# Editing a minibinder against a DM2 domain-containing protein

Target, a DM2 domain-containing protein from Petrosaviidae: MAECPKKVASLIDLANLPTTLREFVGQSQISRLGCFIRVWSYIKDHNLQDQNNKNLVNCDDKLKSILLGKPQVDLAELPMLIKLHFPTEPKR

Starting minibinder, 63 residues: SDEEDVDEWELLFPVGDAILRWLKRNGIDAEDFDEILGGVSMEEIRRIIVDAAEEYVRRKRRR

A model of the two together, with the target as the first chain:
């Protein structure tokens, strides 16, 4: 069995955010899990889930800015799209 | 890339959804989550996270 508590620990570590994501969340650092929770909460609060397919999100302009400009994304894509903001650019 | 046991990123949705539901039940804004991990109710939140992650793994392995 995988060590679930240890895998979760990496998800709650604070990480530096790129400019675009910082503007969305209003902080320079949040955890990967915290970032997901905010995006998911934002989607629910603004009723962005497609009425006919709850697995789809119809992105508004703010979400597009952090989800590669996609006008619609699948909920299954959200973790990957969020992952792209974290440690993919450790050096410049 | 390869599918190993369970990628930690696969846990974001099941764990995040469970946490968001807990936050709503307790009247806590999603933006406060990272601060809560540092202090109040830390153990309860960790239990929720671990329980959701373990349930996801069990469902995936039953297939």

The site is largely helical, with a nonpolar surface formed by target Val8, Leu33, Phe36, Ile37 and Trp40, and polar groups from target Ser31, Arg32, Arg38 and Lys83. All three binder helices touch it. Below, residues belong to the binder unless assigned to the target.

Every gain, loss and unchanged result, like every structure, is computed rather than measured. Each trial edits the parent, meaning the best design so far.

## Trial 1: p.Trp9Tyr, p.Phe13Arg, p.Asp34Glu

Q: What follows from replacing two helix 1 aromatics and lengthening a helix 2 acid?

A: The variant is expected to be a much weaker binder. It cannot be placed reliably, so its contacts are unknown. Putting a charge where Phe13 meets target Phe36, Trp40 and Leu75 is a plausible cause, though no edit is isolated.

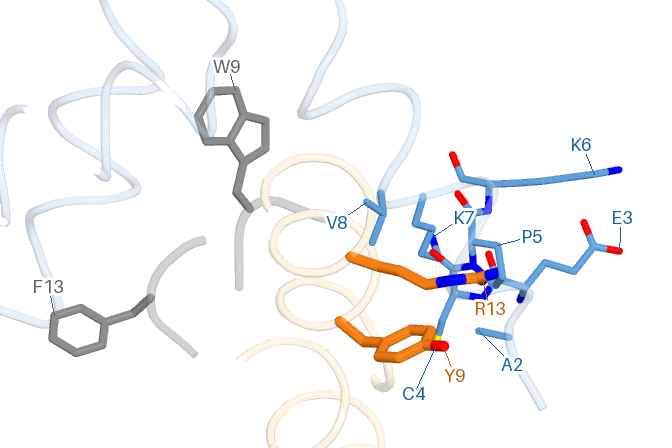
Edits p.Trp9Tyr and p.Phe13Arg are overlaid on the parent's pose, with old side chains gray, new ones orange and target Ala2 through Val8 blue. Here and below, any dashes link polar atoms that lie close in one sampled model; the text follows the consensus of the predictions, so the two can differ.

## Trial 2: p.Leu12Val, p.Leu20Val, p.Phe33Leu

Q: What happens when three nonpolar interface residues shrink?

A: The score is about the same, and the parent stays. Val12 keeps target Leu11 and Phe36 but loses target Leu33 and Pro79. Val20 still touches target Trp40, while Leu33 retains only target Ile37. A new salt bridge from Asp34 to target Arg38 may offset the lost packing.

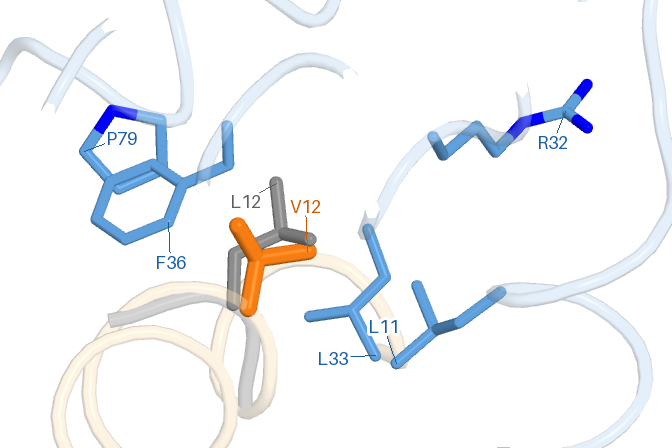
Edit p.Leu12Val is shown with target Leu11, Leu33, Phe36 and Pro79.

## Trial 3: p.Lys24Ile, p.Glu54Val, p.Arg61Val

Q: How do nonpolar replacements for three charges in helices 1 and 3 fare?

A: Expected binding hardly changes, so none is kept. Val54 reaches target Cys4, Ile24 loses a faint contact with target Lys44, and position 61 remains unengaged. The original side chains contribute little contact, which may explain the tolerance.

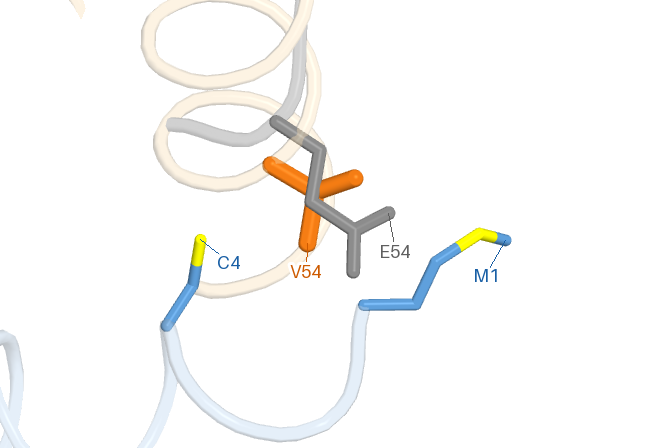
Edit p.Glu54Val is shown with target Met1 and Cys4.

## Trial 4: p.Asp17Glu, p.Asp34Phe

Q: What if one interface aspartate lengthens and another becomes aromatic?

A: The variant is inferior by the score. Glu17 loses the hydrogen bond to target Trp40. Phe34 rests against target Arg38, giving up the hydrogen bonds to target Ser31 that its nonpolar ring cannot replace. Either loss could matter.

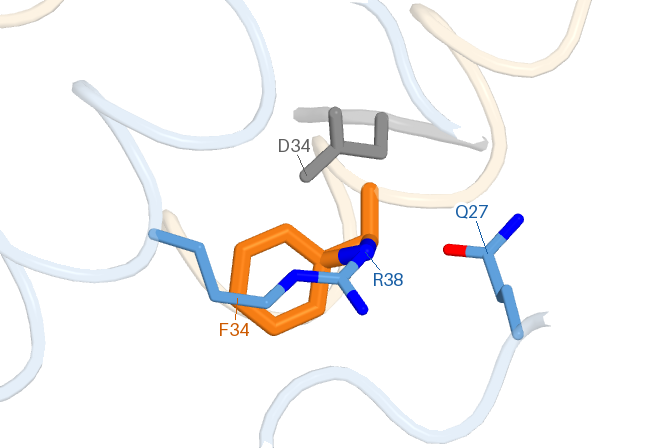
Edit p.Asp34Phe appears with target Gln27 and Arg38, the parent overlaid on the new pose.

## Trial 5: p.Val6Gly, p.Trp9Leu, p.Ile49Asp

Q: What comes of glycine in the opening loop, leucine in helix 1 and an acid in helix 3?

A: A far weaker binder is expected, and no dependable placement emerges. In the parent, Val6 bonds through its backbone to target Lys7, Trp9 contacts target Arg32, Ile82, Lys83 and Phe86, and Ile49 covers target Val8 and Leu33. Burying an acid, removing the ring or loosening the loop could each be costly.

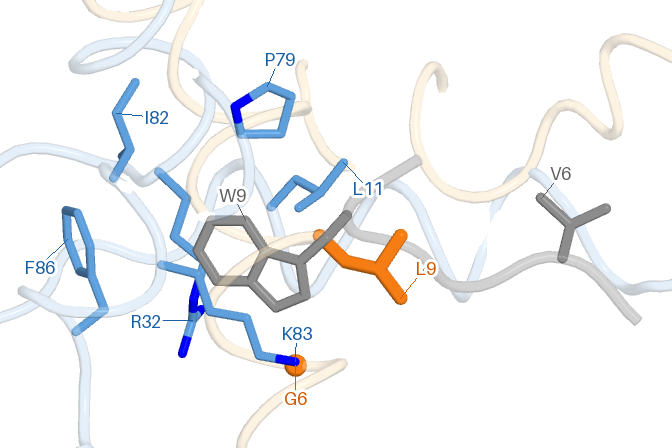
Edits p.Trp9Leu and p.Val6Gly are overlaid on the parent's pose, with target Arg32, Ile82, Lys83 and Phe86.

## Trial 6: p.Glu8Pro, p.Trp9Tyr, p.Ile49Met

Q: How does the design respond to proline and tyrosine early in helix 1, plus methionine in helix 3?

A: It is superior by the score and becomes the parent. Pro8 keeps contact with target Lys7 but drops a hydrogen bond to target Ser10. Tyr9 trades packing against target Ile82 and Phe86 for a hydrogen bond to target Arg32. Flexible Met49 adds target Ile12 to its nonpolar contacts, and Asp7 gains a salt bridge to target Lys83. The credit cannot be divided among the edits.

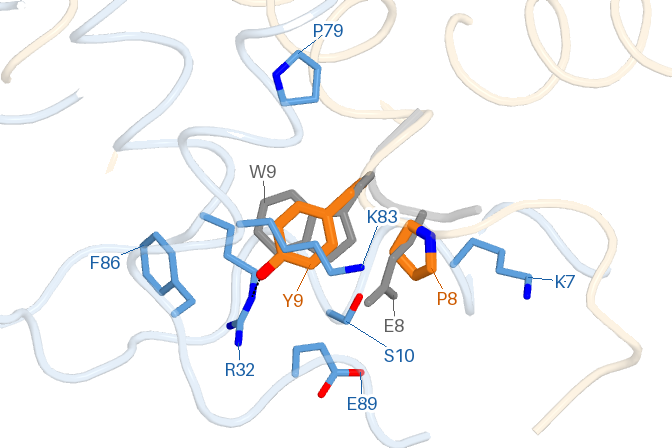
Edits p.Trp9Tyr and p.Glu8Pro are shown with target Lys7, Ser10, Arg32 and Lys83.

## Trial 7: p.Asp34Glu, p.Arg63Gln

Q: What do a longer helix 2 acid and a neutral terminal side chain do?

A: This design is expected to be a stronger binder, and both edits carry forward. Glu34 keeps the hydrogen bond to target Ser31 and adds one to that residue's backbone, while Glu31 now touches target Arg38. Position 63 makes no lasting contact either way, so glutamate's reach is the likelier, unproven, explanation.

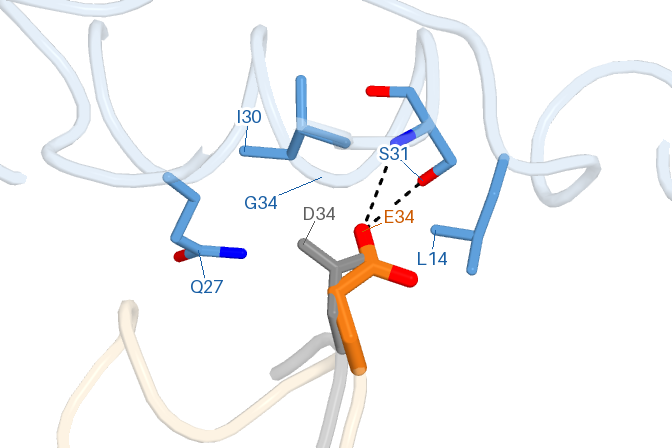
Edit p.Asp34Glu is shown with target Leu14, Ile30 and Ser31.

## Trial 8: p.Asp5Asn, p.Glu34Leu

Q: What happens when the opening loop and helix 2 each give up an acid?

A: By the score, the result is far inferior. Leu34 only grazes target Leu14, Gln27 and Gln29, and the bonds to target Ser31 vanish. Asn5 loses merely faint contacts, which points toward position 34 as the cause.

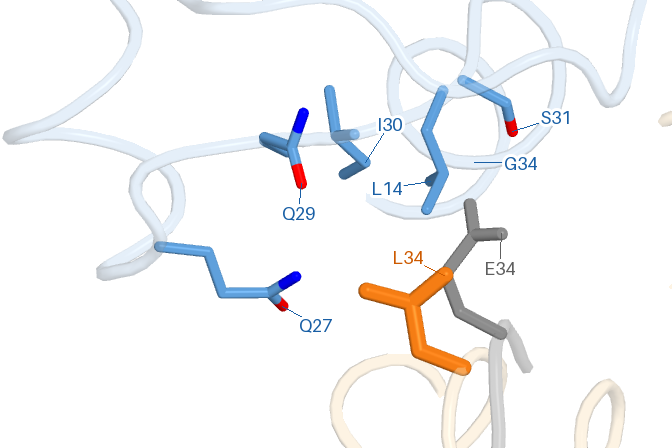
Edit p.Glu34Leu is shown with target Leu14, Gln27, Gln29 and Ser31.

## Trial 9: p.Lys24Phe, p.Glu34His

Q: How do rings compare with charges at these helix 1 and helix 2 positions?

A: They come out about level by the score and are not kept. Phe24 forfeits a salt bridge to target Asp45. His34 preserves the bonds to target Ser31 and touches target Leu14, suggesting that hydrogen bonding matters more here than negative charge.

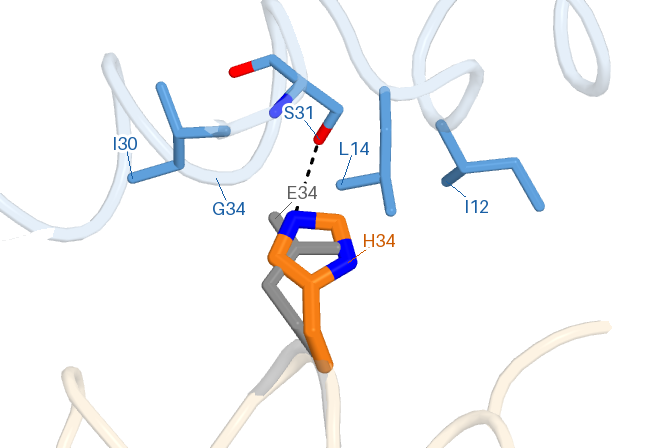
Edit p.Glu34His is shown with target Leu14 and Ser31.

## Trial 10: p.Leu20Glu, p.Glu31Arg, p.Glu34Arg

Q: What results from adding an acid to helix 1 and reversing two helix 2 charges?

A: A weaker binder is expected. Glu20 forms a salt bridge with target Lys44 but abandons leucine's packing against target Trp40. Arg31 loses contact with target Arg38, and Arg34 leaves target Ser31 to sit near that same positive residue. Repulsion and lost contacts probably both contribute.

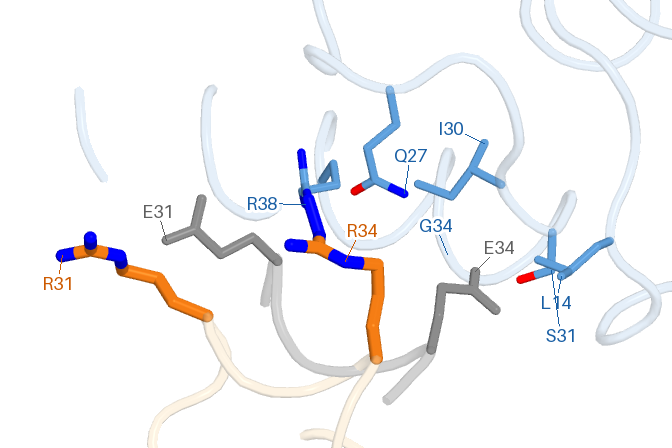
Edits p.Glu34Arg and p.Glu31Arg are shown with target Ser31 and Arg38.

## Trial 11: p.Phe13Val, p.Glu34His, p.Arg46Val

Q: What if histidine at 34 comes with valines in helices 1 and 3?

A: Expected binding is roughly unchanged, so the parent stands. Val13 loses target Trp40 and Leu75 but lies against target Phe36 and Pro79, so a smaller nonpolar residue seems tolerable. His34 again bonds to target Ser31, and Val46 sheds only a marginal contact with target Ile12.

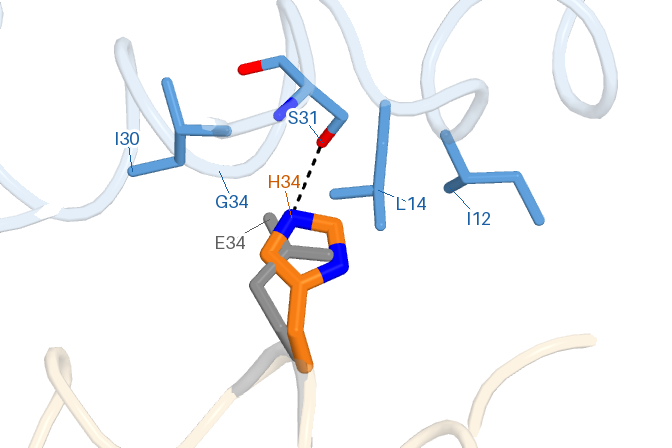
Edit p.Glu34His is shown with target Ile12, Leu14 and Ser31.

## Trial 12: p.Glu3Ile, p.Val15Ile, p.Glu43Arg

Q: What is the effect of isoleucines in the opening loop and helix 1, with a charge reversal in helix 3?

A: The variant is superior by the score and takes over as parent. Ile3 finds target Pro5, where glutamate had no stable contact. Ile15, one carbon larger than valine, keeps target Leu33 and reaches target Val8. Glu4 gains a hydrogen bond to the backbone of target Lys6, while position 43 stays off the interface. These gains apparently outweigh contacts lost elsewhere with target Cys4 and Lys7.

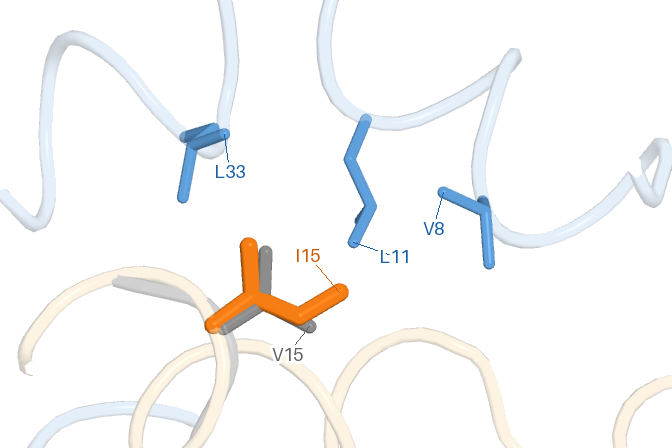
Edit p.Val15Ile is shown with target Val8, Leu11 and Leu33.

## Trial 13: p.Phe13Gln, p.Gly16Ala

Q: How does helix 1 take a polar amide and an extra methyl group?

A: The design is expected to be a much weaker binder. Gln13 holds target Phe36 but loses target Trp40 and Leu75. Ala16 presses on target Phe36, which glycine only brushed, and Asp17 loses its bond to target Trp40. Polarity on a nonpolar patch, crowding, or both may be responsible.

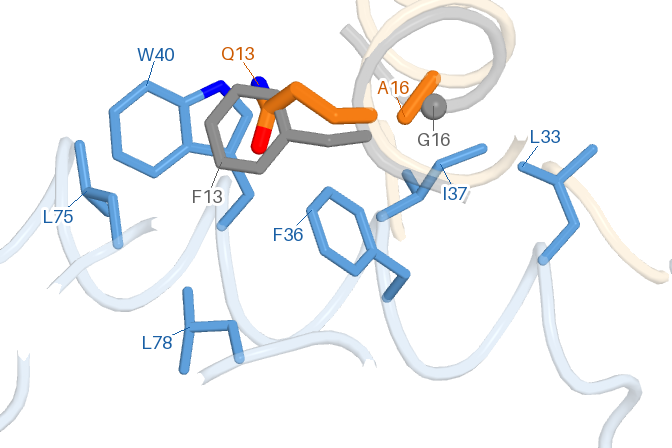
Edits p.Phe13Gln and p.Gly16Ala are shown with target Phe36, Trp40 and Leu75.

## Trial 14: p.Phe13Gln, p.Gly38Arg, p.Arg62Ala

Q: What if glutamine at 13 is paired with edits in helices 2 and 3?

A: The variant is far inferior by the score. Gln13 again retains only target Phe36. Arg38 adds contacts with target Ile12 and Leu14, and position 62 remains unengaged. Two large drops sharing glutamine implicate it, without isolating it.

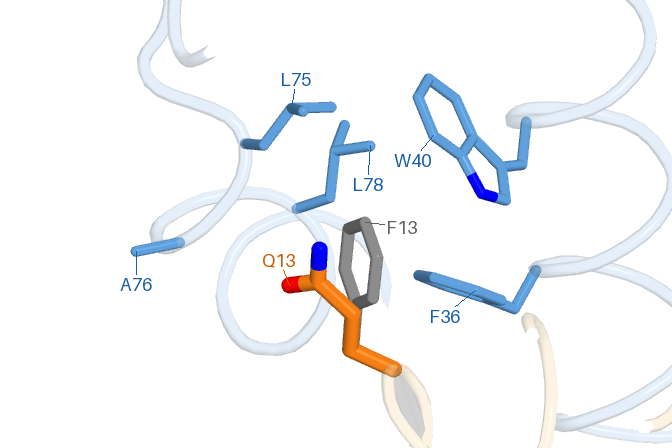
Edit p.Phe13Gln is shown with target Phe36, Trp40 and Leu75.

## Trial 15: p.Gly16Gln, p.Leu20Pro, p.Arg46Leu

Q: What do glutamine and proline within helix 1, plus leucine in helix 3, produce?

A: The expectation is a far weaker binder. Gln16 gains a hydrogen bond to target Trp40 and Leu46 settles against target Cys4, Ala9 and Ile12, but Pro20 loses target Trp40, Ser41 and Lys44. Proline lacks a backbone NH, so it may disrupt the helix here, unlike Pro8 near its start.

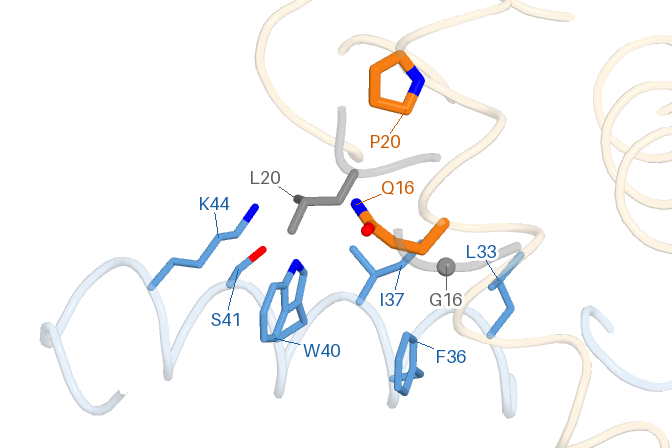
Edits p.Gly16Gln and p.Leu20Pro are shown with target Phe36, Trp40, Ser41 and Lys44.

## Trial 16: p.Leu12Phe, p.Leu20Phe

Q: What happens when two helix 1 leucines become aromatic?

A: The score marks this design as far inferior. Phe12 exchanges target Leu33 for target Ile82, and Phe20 adds target Ile37. Meanwhile Ile15 loses target Val8, and Asp17 its bond to target Trp40. The bulkier rings may shift the helix out of its close fit.

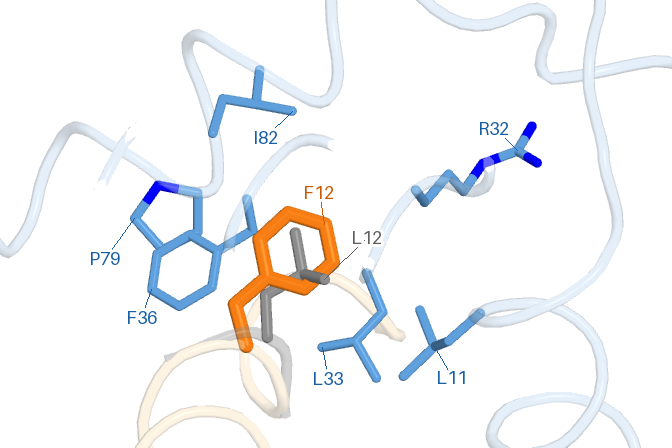
Edit p.Leu12Phe is shown with target Leu11, Leu33, Phe36 and Ile82.

## Trial 17: p.Phe13Pro, p.Lys24Arg, p.Glu34Asp

Q: How does a helix 1 proline fare alongside two edits that preserve charge?

A: The variant is expected to be a weaker binder. Pro13 touches target Phe36 and Pro79 but loses target Trp40 and Leu75. Arg24 keeps the salt bridge to target Asp45 and Asp34 the bonds to target Ser31, leaving proline as the likeliest cause.

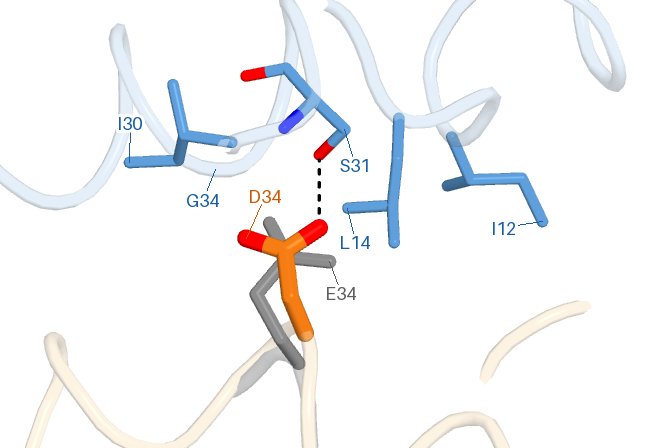
Edit p.Glu34Asp is shown with target Leu14, Ile30 and Ser31.

## The resulting design

The best design comes from trial 12 and is far superior to the start by the score. It carries p.Glu3Ile, p.Glu8Pro, p.Trp9Tyr, p.Val15Ile, p.Asp34Glu, p.Glu43Arg, p.Ile49Met and p.Arg63Gln, and its interface is confidently predicted.

Final sequence: SDIEDVDPYELLFPIGDAILRWLKRNGIDAEDFEEILGGVSMREIRRIMVDAAEEYVRRKRRQ

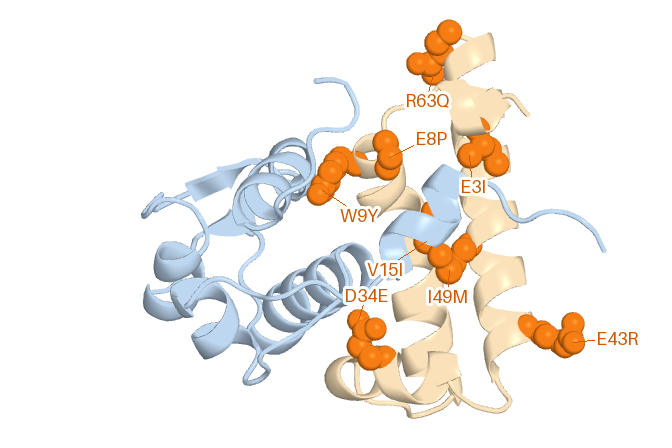
The whole complex shows the target in pale blue, the binder in pale orange and side chains changed from the start as orange spheres.

## What this target wants

Because the edits come in groups, preferences at single positions are inferences. The predictions favor a nonpolar helix 1 face, with Leu12, Phe13, Ile15, Ile19 and Leu20 covering target Leu33, Phe36, Ile37 and Trp40. Phe33 and Met49 extend this patch to target Ile12, and Ile3 meets target Pro5.

Around that core, they favor polar partners: Tyr9 for target Arg32, Asp17 for target Trp40, and especially a hydrogen-bonding residue at 34 for target Ser31. Glutamate serves there, and histidine appears comparable.

Valine seems tolerated at 12, 13 and 20. The predictions disfavor designs with glutamine or arginine at 13, proline at 13 or 20, acids at 20 or 49, phenylalanine at both 12 and 20, or leucine, phenylalanine or arginine at 34.